# A nanobody against a Secretin/TonB short N-terminal domain

The target is a Secretin/TonB short N-terminal domain-containing protein from Gluconobacter.

Target sequence: MLRIETKALAAAVAELARKTKCPVLVDEELLRGGKSIAIAGVYTPREALIRLLGNAELDVVETVQGLAVMPVSYRAAHCMDHAERM

Starting nanobody, numbered sequentially like the target: QVQLVESGGGSVQAGGSLRLSCAASGYTFSTNPTGWFRQAPGKEREGVAALIAEIGLTYYADSVKGRFTVSLDNAKNTVYLQMNSLKPEDTALYYCAAFTGVLRRPRSADSYDYWGQGTQVTVSA

Computed backbone of the complex, before any changes:
Amino acid sequence: MLRIETKALAAAVAELARKTKCPVLVDEELLRGGKSIAIAGVYTPREALIRLLGNAELDVVETVQGLAVMPVSYRAAHCMDHAERM
Amino acid sequence: QVQLVESGGGSVQAGGSLRLSCAASGYTFSTNPTGWFRQAPGKEREGVAALIAEIGLTYYADSVKGRFTVSLDNAKNTVYLQMNSLKPEDTALYYCAAFTGVLRRPRSADSYDYWGQGTQVTVSA
């Protein structure tokens, strides 16, 4: 069971990483000024992070070590000459 | 367990180039992020570049964008920092660093747990 109250988004992401023990890689500037929604329930770390972010402009990517947060525009900016780089 | 060894520092004239290396044991750069930092005498340690090779992300400090490039040689488990168009203000002790914690903030020195011993870069006017 995971419960995280509304707070500054950076603090909520830190609490998520600590409670789940799932590494989360994130540039702090992406979280600056944001507030999380409250979450309570049974979630995977990825599902929980997506809900906390609540922002369609941010994406959560699974990595070998855990999770990474990146702007959706990074994926668009890397969509050059190959379909797999969307 | 994690060991990082920087090399490639030296003295060059302004406008010159150097390539720094960071070799690691106990830490695989292809799946673990790394950062380059520098500290000049009397100044705080500052972030220079970061590489998250697994997802193709790099970060650069504004002061080095367009001049410095980070790259990975996966076969040697070695990260490079190519430094071009060097300026006297780039003079510093350069470090590579590694994470072991769960909250990983690639541009924040506070987030990194392991550091190499550093390699000196000196740029003459």
């Amino acid at each position: 069971m995971l419960r995280i109250e509304t707070k500054a988004l950076a603090a909520a992401v830190a609490e998520l990483a600590r409670k789940t023990k799932c590494p989360v890689l994130v540039d702090e500037e992406l979280l600056r000024g944001g507030k999380s929604i409250a979450i309570a329930g049974v979630y995977t770390p990825r599902e929980a992070l997506i809900r906390l972010l609540g922002n369609a402009e941010l994406d959560v990517v699974e990595t070998v070590q855990g999770l990474a947060v990146m702007p959706v525009s990074y994926r668009a900016a890397h969509c050059m000459d190959h379909a797999e780089r969307m | 367990q994690v060991q990082l060894v920087e090399s490639g520092g030296g003295s060059v004239q302004a406008g010159g180039s150097l390539r720094l290396s960071c070799a690691a044991s106990g830490y695989t750069f292809s799946t673990n992020p790394t950062g380059w930092f520098r500290q000049a005498p009397g100044k705080e340690r500052e972030g220079v570049a970061a590489l998250i090779a697994e997802i193709g992300l790099t970060y650069y400090a504004d002061s080095v964008k367009g001049r410095f490039t980070v790259s990975l040689d996966n076969a040697k488990n070695t990260v490079y920092l190519q430094m071009n168009s060097l300026k006297p203000e780039d003079t510093a002790l350069y470090y590579c660093a590694a994470f072991t914690g769960v909250l990983r903030r690639p541009r924040s020195a506070d987030s990194y747990d392991y550091w190499g011993q550093g390699t000196q870069v000196t740029v003459s006017a």

Nothing here was measured: all structures and effects on binding are model predictions.

## CDR3 and its neighboring loops

The first variant puts arginine in place of the binder's Asn32, asparagine in place of Glu54 and isoleucine in place of Val102. Predicted affinity falls sharply from the baseline, the starting design. Originally, Asn32 meets target Gln65, Glu54 hydrogen-bonds to the backbone of target Val64, and Val102 rests against target Ala17 and Lys21 through Pro23. The variant cannot be placed reliably, so no single cause emerges.

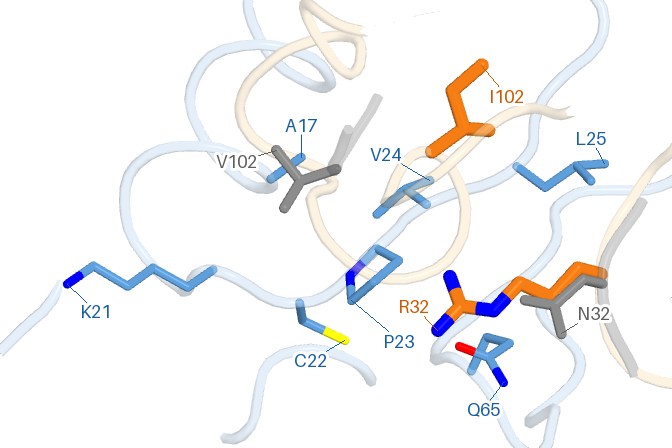
Isoleucine at 102 and arginine at 32, overlaid on the earlier pose near target Ala17, Pro23 and Gln65, with old side chains gray, new ones orange and target residues blue. Dashes in these pictures mark polar contacts in a single prediction; the description keeps to bonds found in a majority of the models.

Isoleucine in place of Val102, now with aspartate in place of Arg105, is computed to be unfavorable. Binder Arg105 forms a salt bridge with target Glu28, which aspartate might repel, although the new pose is too uncertain to tell.

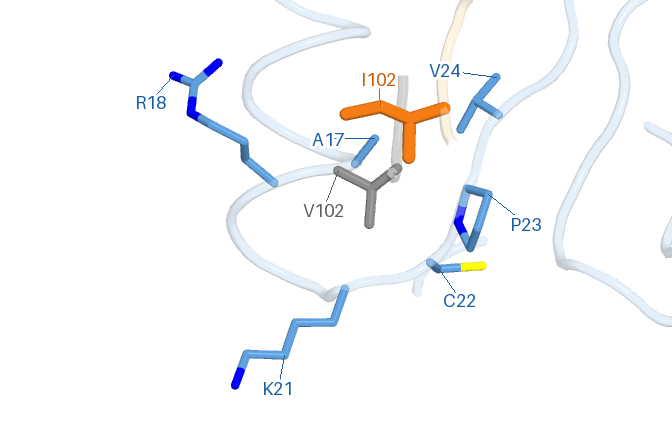
Isoleucine in place of Val102, near target Ala17, Lys21 and Pro23.

With leucine in place of Tyr59 and proline in place of Arg104, predicted affinity falls. Binder Tyr59 touches target Asp27, while the backbone of Arg104 hydrogen-bonds to the target's strand at Val24 and Val26. Proline lacks an amide hydrogen and could disrupt that pairing, but no dependable pose confirms this.

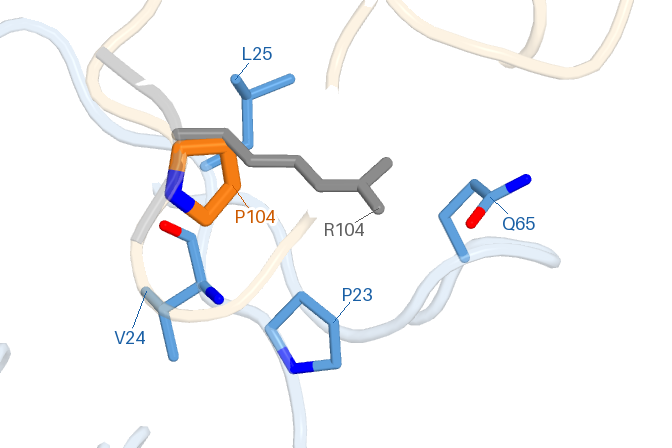
Proline in place of Arg104, beside target Pro23, Val24 and Leu25.

Leucine in place of Asn32, serine in place of Gly56 and tryptophan in place of Arg107 are together predicted to be strongly deleterious. In the baseline, Asn32 meets target Gln65, Gly56 grazes target His78, and Arg107 forms a salt bridge with target Asp27. The variant's placement is unresolved, but tryptophan cannot supply that charge.

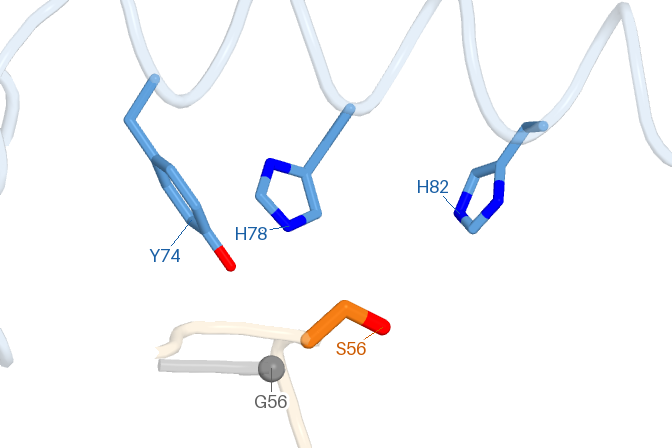
Serine in place of Gly56, near target Tyr74, His78 and His82.

Predicted affinity also falls steeply with glycine in place of Ile52, valine in place of Ile55 and phenylalanine in place of Arg107. The binder gives up the side chain that covers target Leu25, shortens one that skims target Thr63, and again loses its charge opposite target Asp27. Without a trustworthy pose, these remain candidate explanations.

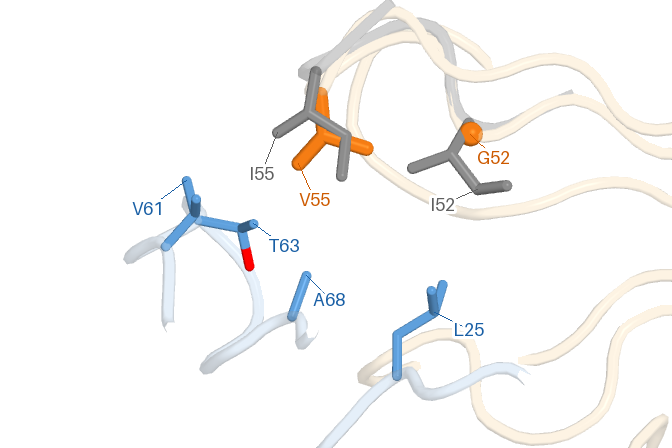
Valine at 55 and glycine at 52, overlaid on the earlier pose near target Leu25, Val61, Thr63 and Ala68.

The next variant has alanine in place of Val102, leucine in place of Arg104 and leucine in place of Pro106. It is computed to be strongly favorable and becomes the baseline. Ala102 sheds valine's packing but keeps the backbone bond to target Val24. Leu104 still pairs with the target strand and covers its Leu25.

Binder Leu106 trades proline's contact with target Leu25 for packing against Val26 and Asp27, and its backbone hydrogen-bonds to Val26 and Glu28. Removing proline frees an amide hydrogen and plausibly extends the strand pairing, although no substitution is tested alone. The predicted gain comes despite losing the salt bridge from binder Arg105 to target Glu28.

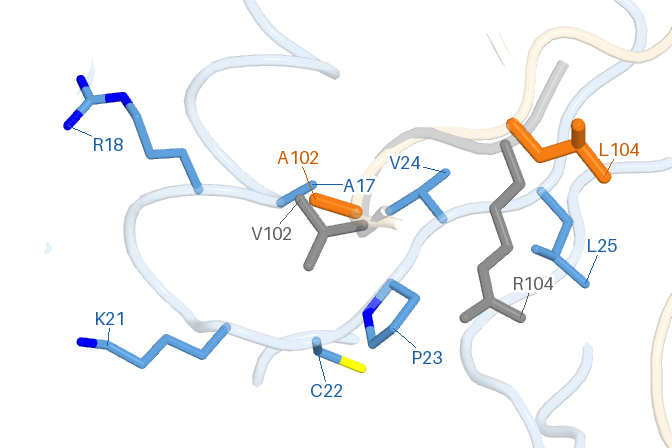
Alanine in place of Val102 and leucine in place of Arg104, along target Ala17 and Lys21 through Leu25.

## CDR2 and the flanks of the strand

Leucine in place of both Ile52 and Gly56 is predicted to be deleterious relative to this new baseline. Binder Leu52 still covers target Leu25, and Leu56 keeps glycine's backbone bond to target Tyr74 while reaching His82. These contacts do not explain the decline.

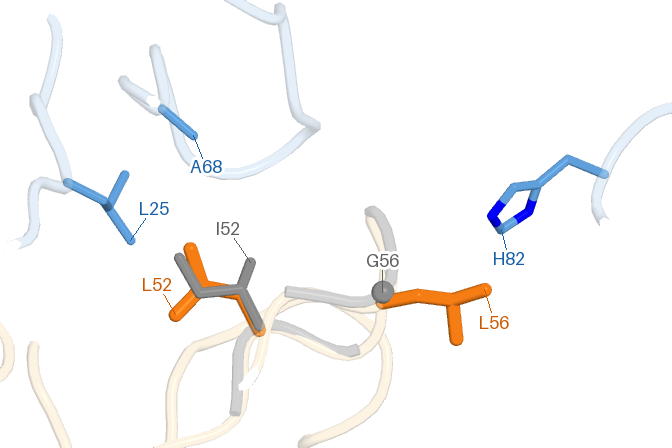
Leucines in place of Gly56 and Ile52, with target Leu25, Ala68 and His82.

Predicted affinity falls a long way with phenylalanine in place of Leu57 and isoleucine in place of Leu103. Binder Phe57 retains contact with target Met70 and Tyr74 and adds Asp27. Ile103 stays against target Ala14 but exchanges Val24 for Val13. Shape may matter here as much as hydrophobicity, though the two effects cannot be separated.

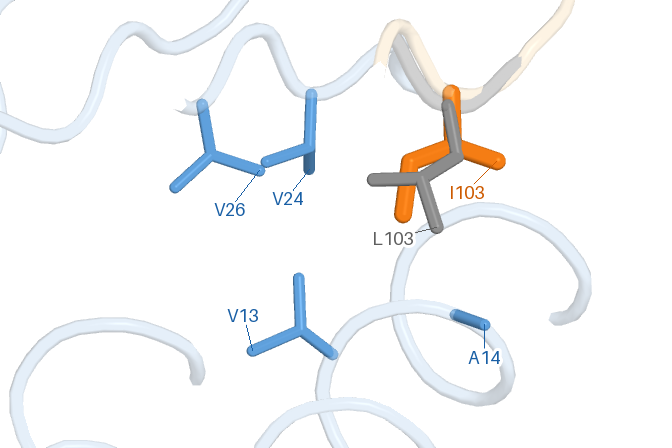
Isoleucine in place of Leu103, among target Val13, Ala14, Val24 and Val26.

Isoleucine in place of Leu57 with glutamate in place of Leu104 is computed to be very unfavorable. The baseline leucines cover target Met70 and Tyr74, and target Leu25, respectively. A short, charged side chain may suit Leu25 poorly, but the model settles on no convincing arrangement.

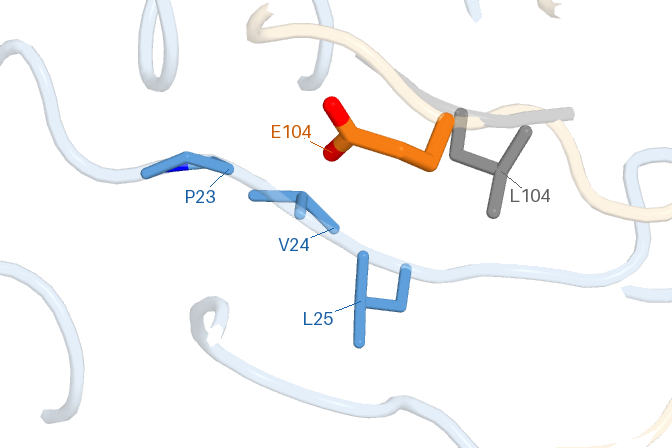
Glutamate in place of Leu104, beside target Pro23, Val24 and Leu25.

## The CDR3 side chains and the target's helices

Arginine in place of Asn32, asparagine in place of Gly56 and isoleucine in place of Arg105 bring a large fall in predicted affinity. Position 32 still only brushes target Gln65, and Ile105 touches target Glu28 as arginine did. Asn56 meets target His78 but loses the backbone bond to Tyr74. Binder Leu106 and Arg107 also lose their backbone bonds to target Glu28, which may outweigh new contacts from binder Tyr59.

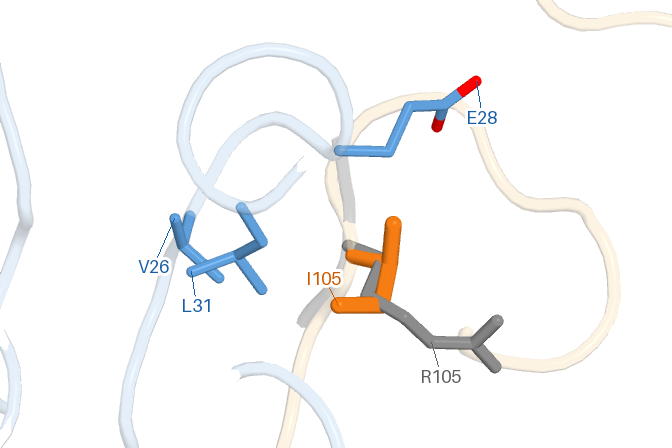
Isoleucine in place of Arg105, near target Val26, Glu28 and Leu31.

With arginine in place of Ala102 and tryptophan in place of Arg105, predicted affinity rises, and this variant becomes the baseline. Binder Arg102 keeps the backbone bond to target Val24 and adds packing against Ala17 and Lys21. Where Arg105 touched only target Glu28, Trp105 also reaches Ala10, Val13, Val26 and Leu31. Its broad ring probably covers a hydrophobic patch that arginine and isoleucine miss, though either substitution may contribute to the gain.

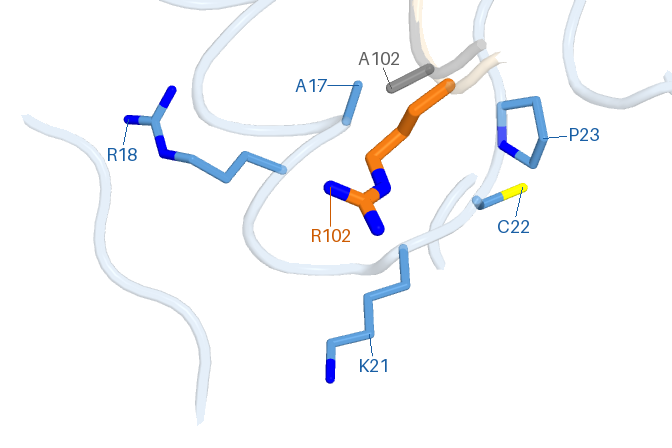
Arginine in place of Ala102, near target Ala17, Arg18 and Lys21.

Asparagine in place of Gly56, tryptophan in place of Leu104 and histidine in place of Arg107 are predicted to be highly deleterious. At stake are Gly56's bond to target Tyr74, Leu104's fit against target Leu25, and Arg107's salt bridge to target Asp27. Histidine is shorter than arginine and mostly uncharged, but the pose is too doubtful to show what fails.

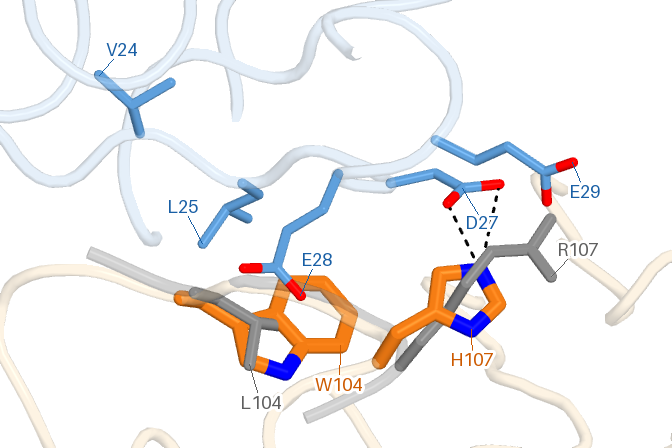
Tryptophan in place of Leu104 and histidine in place of Arg107, along target Val24, Leu25 and Asp27 through Glu29.

## The target's sheet and its edge

Asparagine in place of Ile55 with phenylalanine in place of Leu104 is computed to be markedly unfavorable. Binder Ile55 lies against target Thr63, and asparagine makes that position polar. As with tryptophan at 104, no reliable complex emerges, hinting that an aromatic ring fits poorly beside target Leu25.

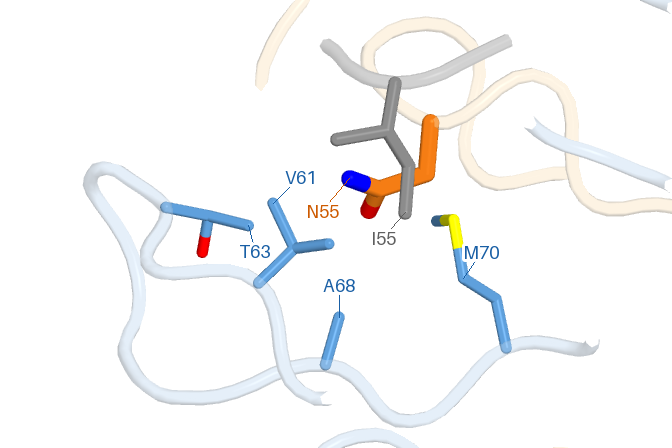
Asparagine in place of Ile55, near target Val61, Thr63, Ala68 and Met70.

Predicted affinity falls heavily with asparagine in place of Tyr59 and tyrosine in place of Gly101. The original residues only graze target Asp27 and Pro23, respectively, so their contacts explain little, and the new pose is uncertain. Glycine may give CDR3 room or a backbone shape that tyrosine cannot.

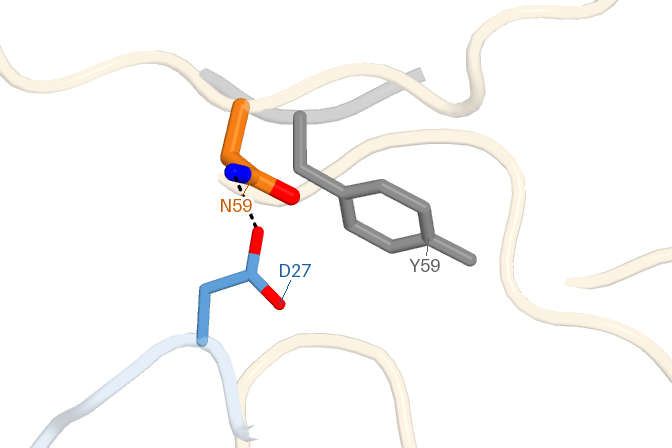
Asparagine in place of Tyr59, near target Asp27.

Glycine in place of Arg102 with arginine in place of Trp105 is predicted to be strongly deleterious. Gly102 retains the backbone bond to target Val24 but loses Ala17 and Lys21, and Arg105 reaches only target Glu28. Backbone pairing apparently does not make up for the lost side-chain packing.

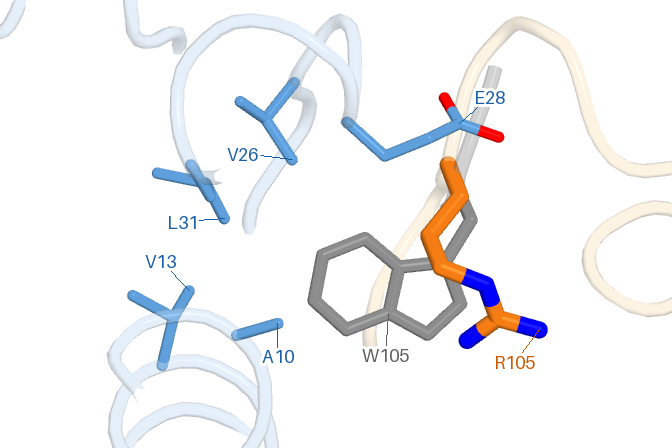
Arginine in place of Trp105, with target Ala10, Val13, Val26, Glu28 and Leu31.

Threonine in place of Phe99, glycine in place of Arg102 and alanine in place of Leu104 are computed to be very unfavorable. Thr99 loses target Gln65, and Gly102 merely skims the strand, without its bond to target Val24. Ala104 keeps its backbone bonds but uncovers target Leu25, which binder Pro33 also leaves. The smaller side chains probably loosen the fit.

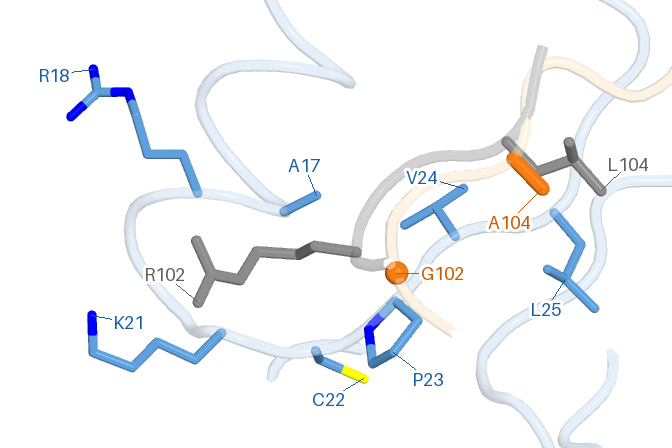
Glycine in place of Arg102 and alanine in place of Leu104, along target Ala17 and Lys21 through Leu25.

## What the target asks of a binder

The best design overall carries Arg102, Leu104, Trp105 and Leu106. Its modelled interface is confident, and its predicted affinity is far above that of the starting nanobody.

Final sequence: QVQLVESGGGSVQAGGSLRLSCAASGYTFSTNPTGWFRQAPGKEREGVAALIAEIGLTYYADSVKGRFTVSLDNAKNTVYLQMNSLKPEDTALYYCAAFTGRLLWLRSADSYDYWGQGTQVTVSA

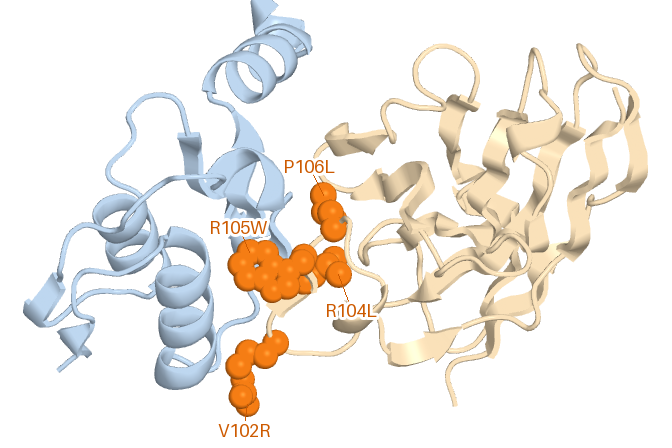
The final complex, with the target pale blue, the binder pale orange and side chains that differ from the start as orange spheres.

The predictions favor a CDR3 whose backbone pairs with target Val24 and Val26 through positions 102, 104 and 106, then bonds to target Glu28. Along it, they favor arginine at 102 against target Ala17 and Lys21, leucines at 103, 104 and 106 along the strand, tryptophan at 105 on the hydrophobic patch, and arginine at 107 opposite target Asp27. In CDR2, they favor keeping Ile52 on target Leu25, Glu54 and Ile55 at target Thr63, and Gly56 and Leu57 at target Tyr74.

They disfavor proline within the paired stretch, glycine at 102, acidic or aromatic residues or alanine at 104, and replacing Arg107. Because every variant combines substitutions, these preferences for individual positions remain inferences.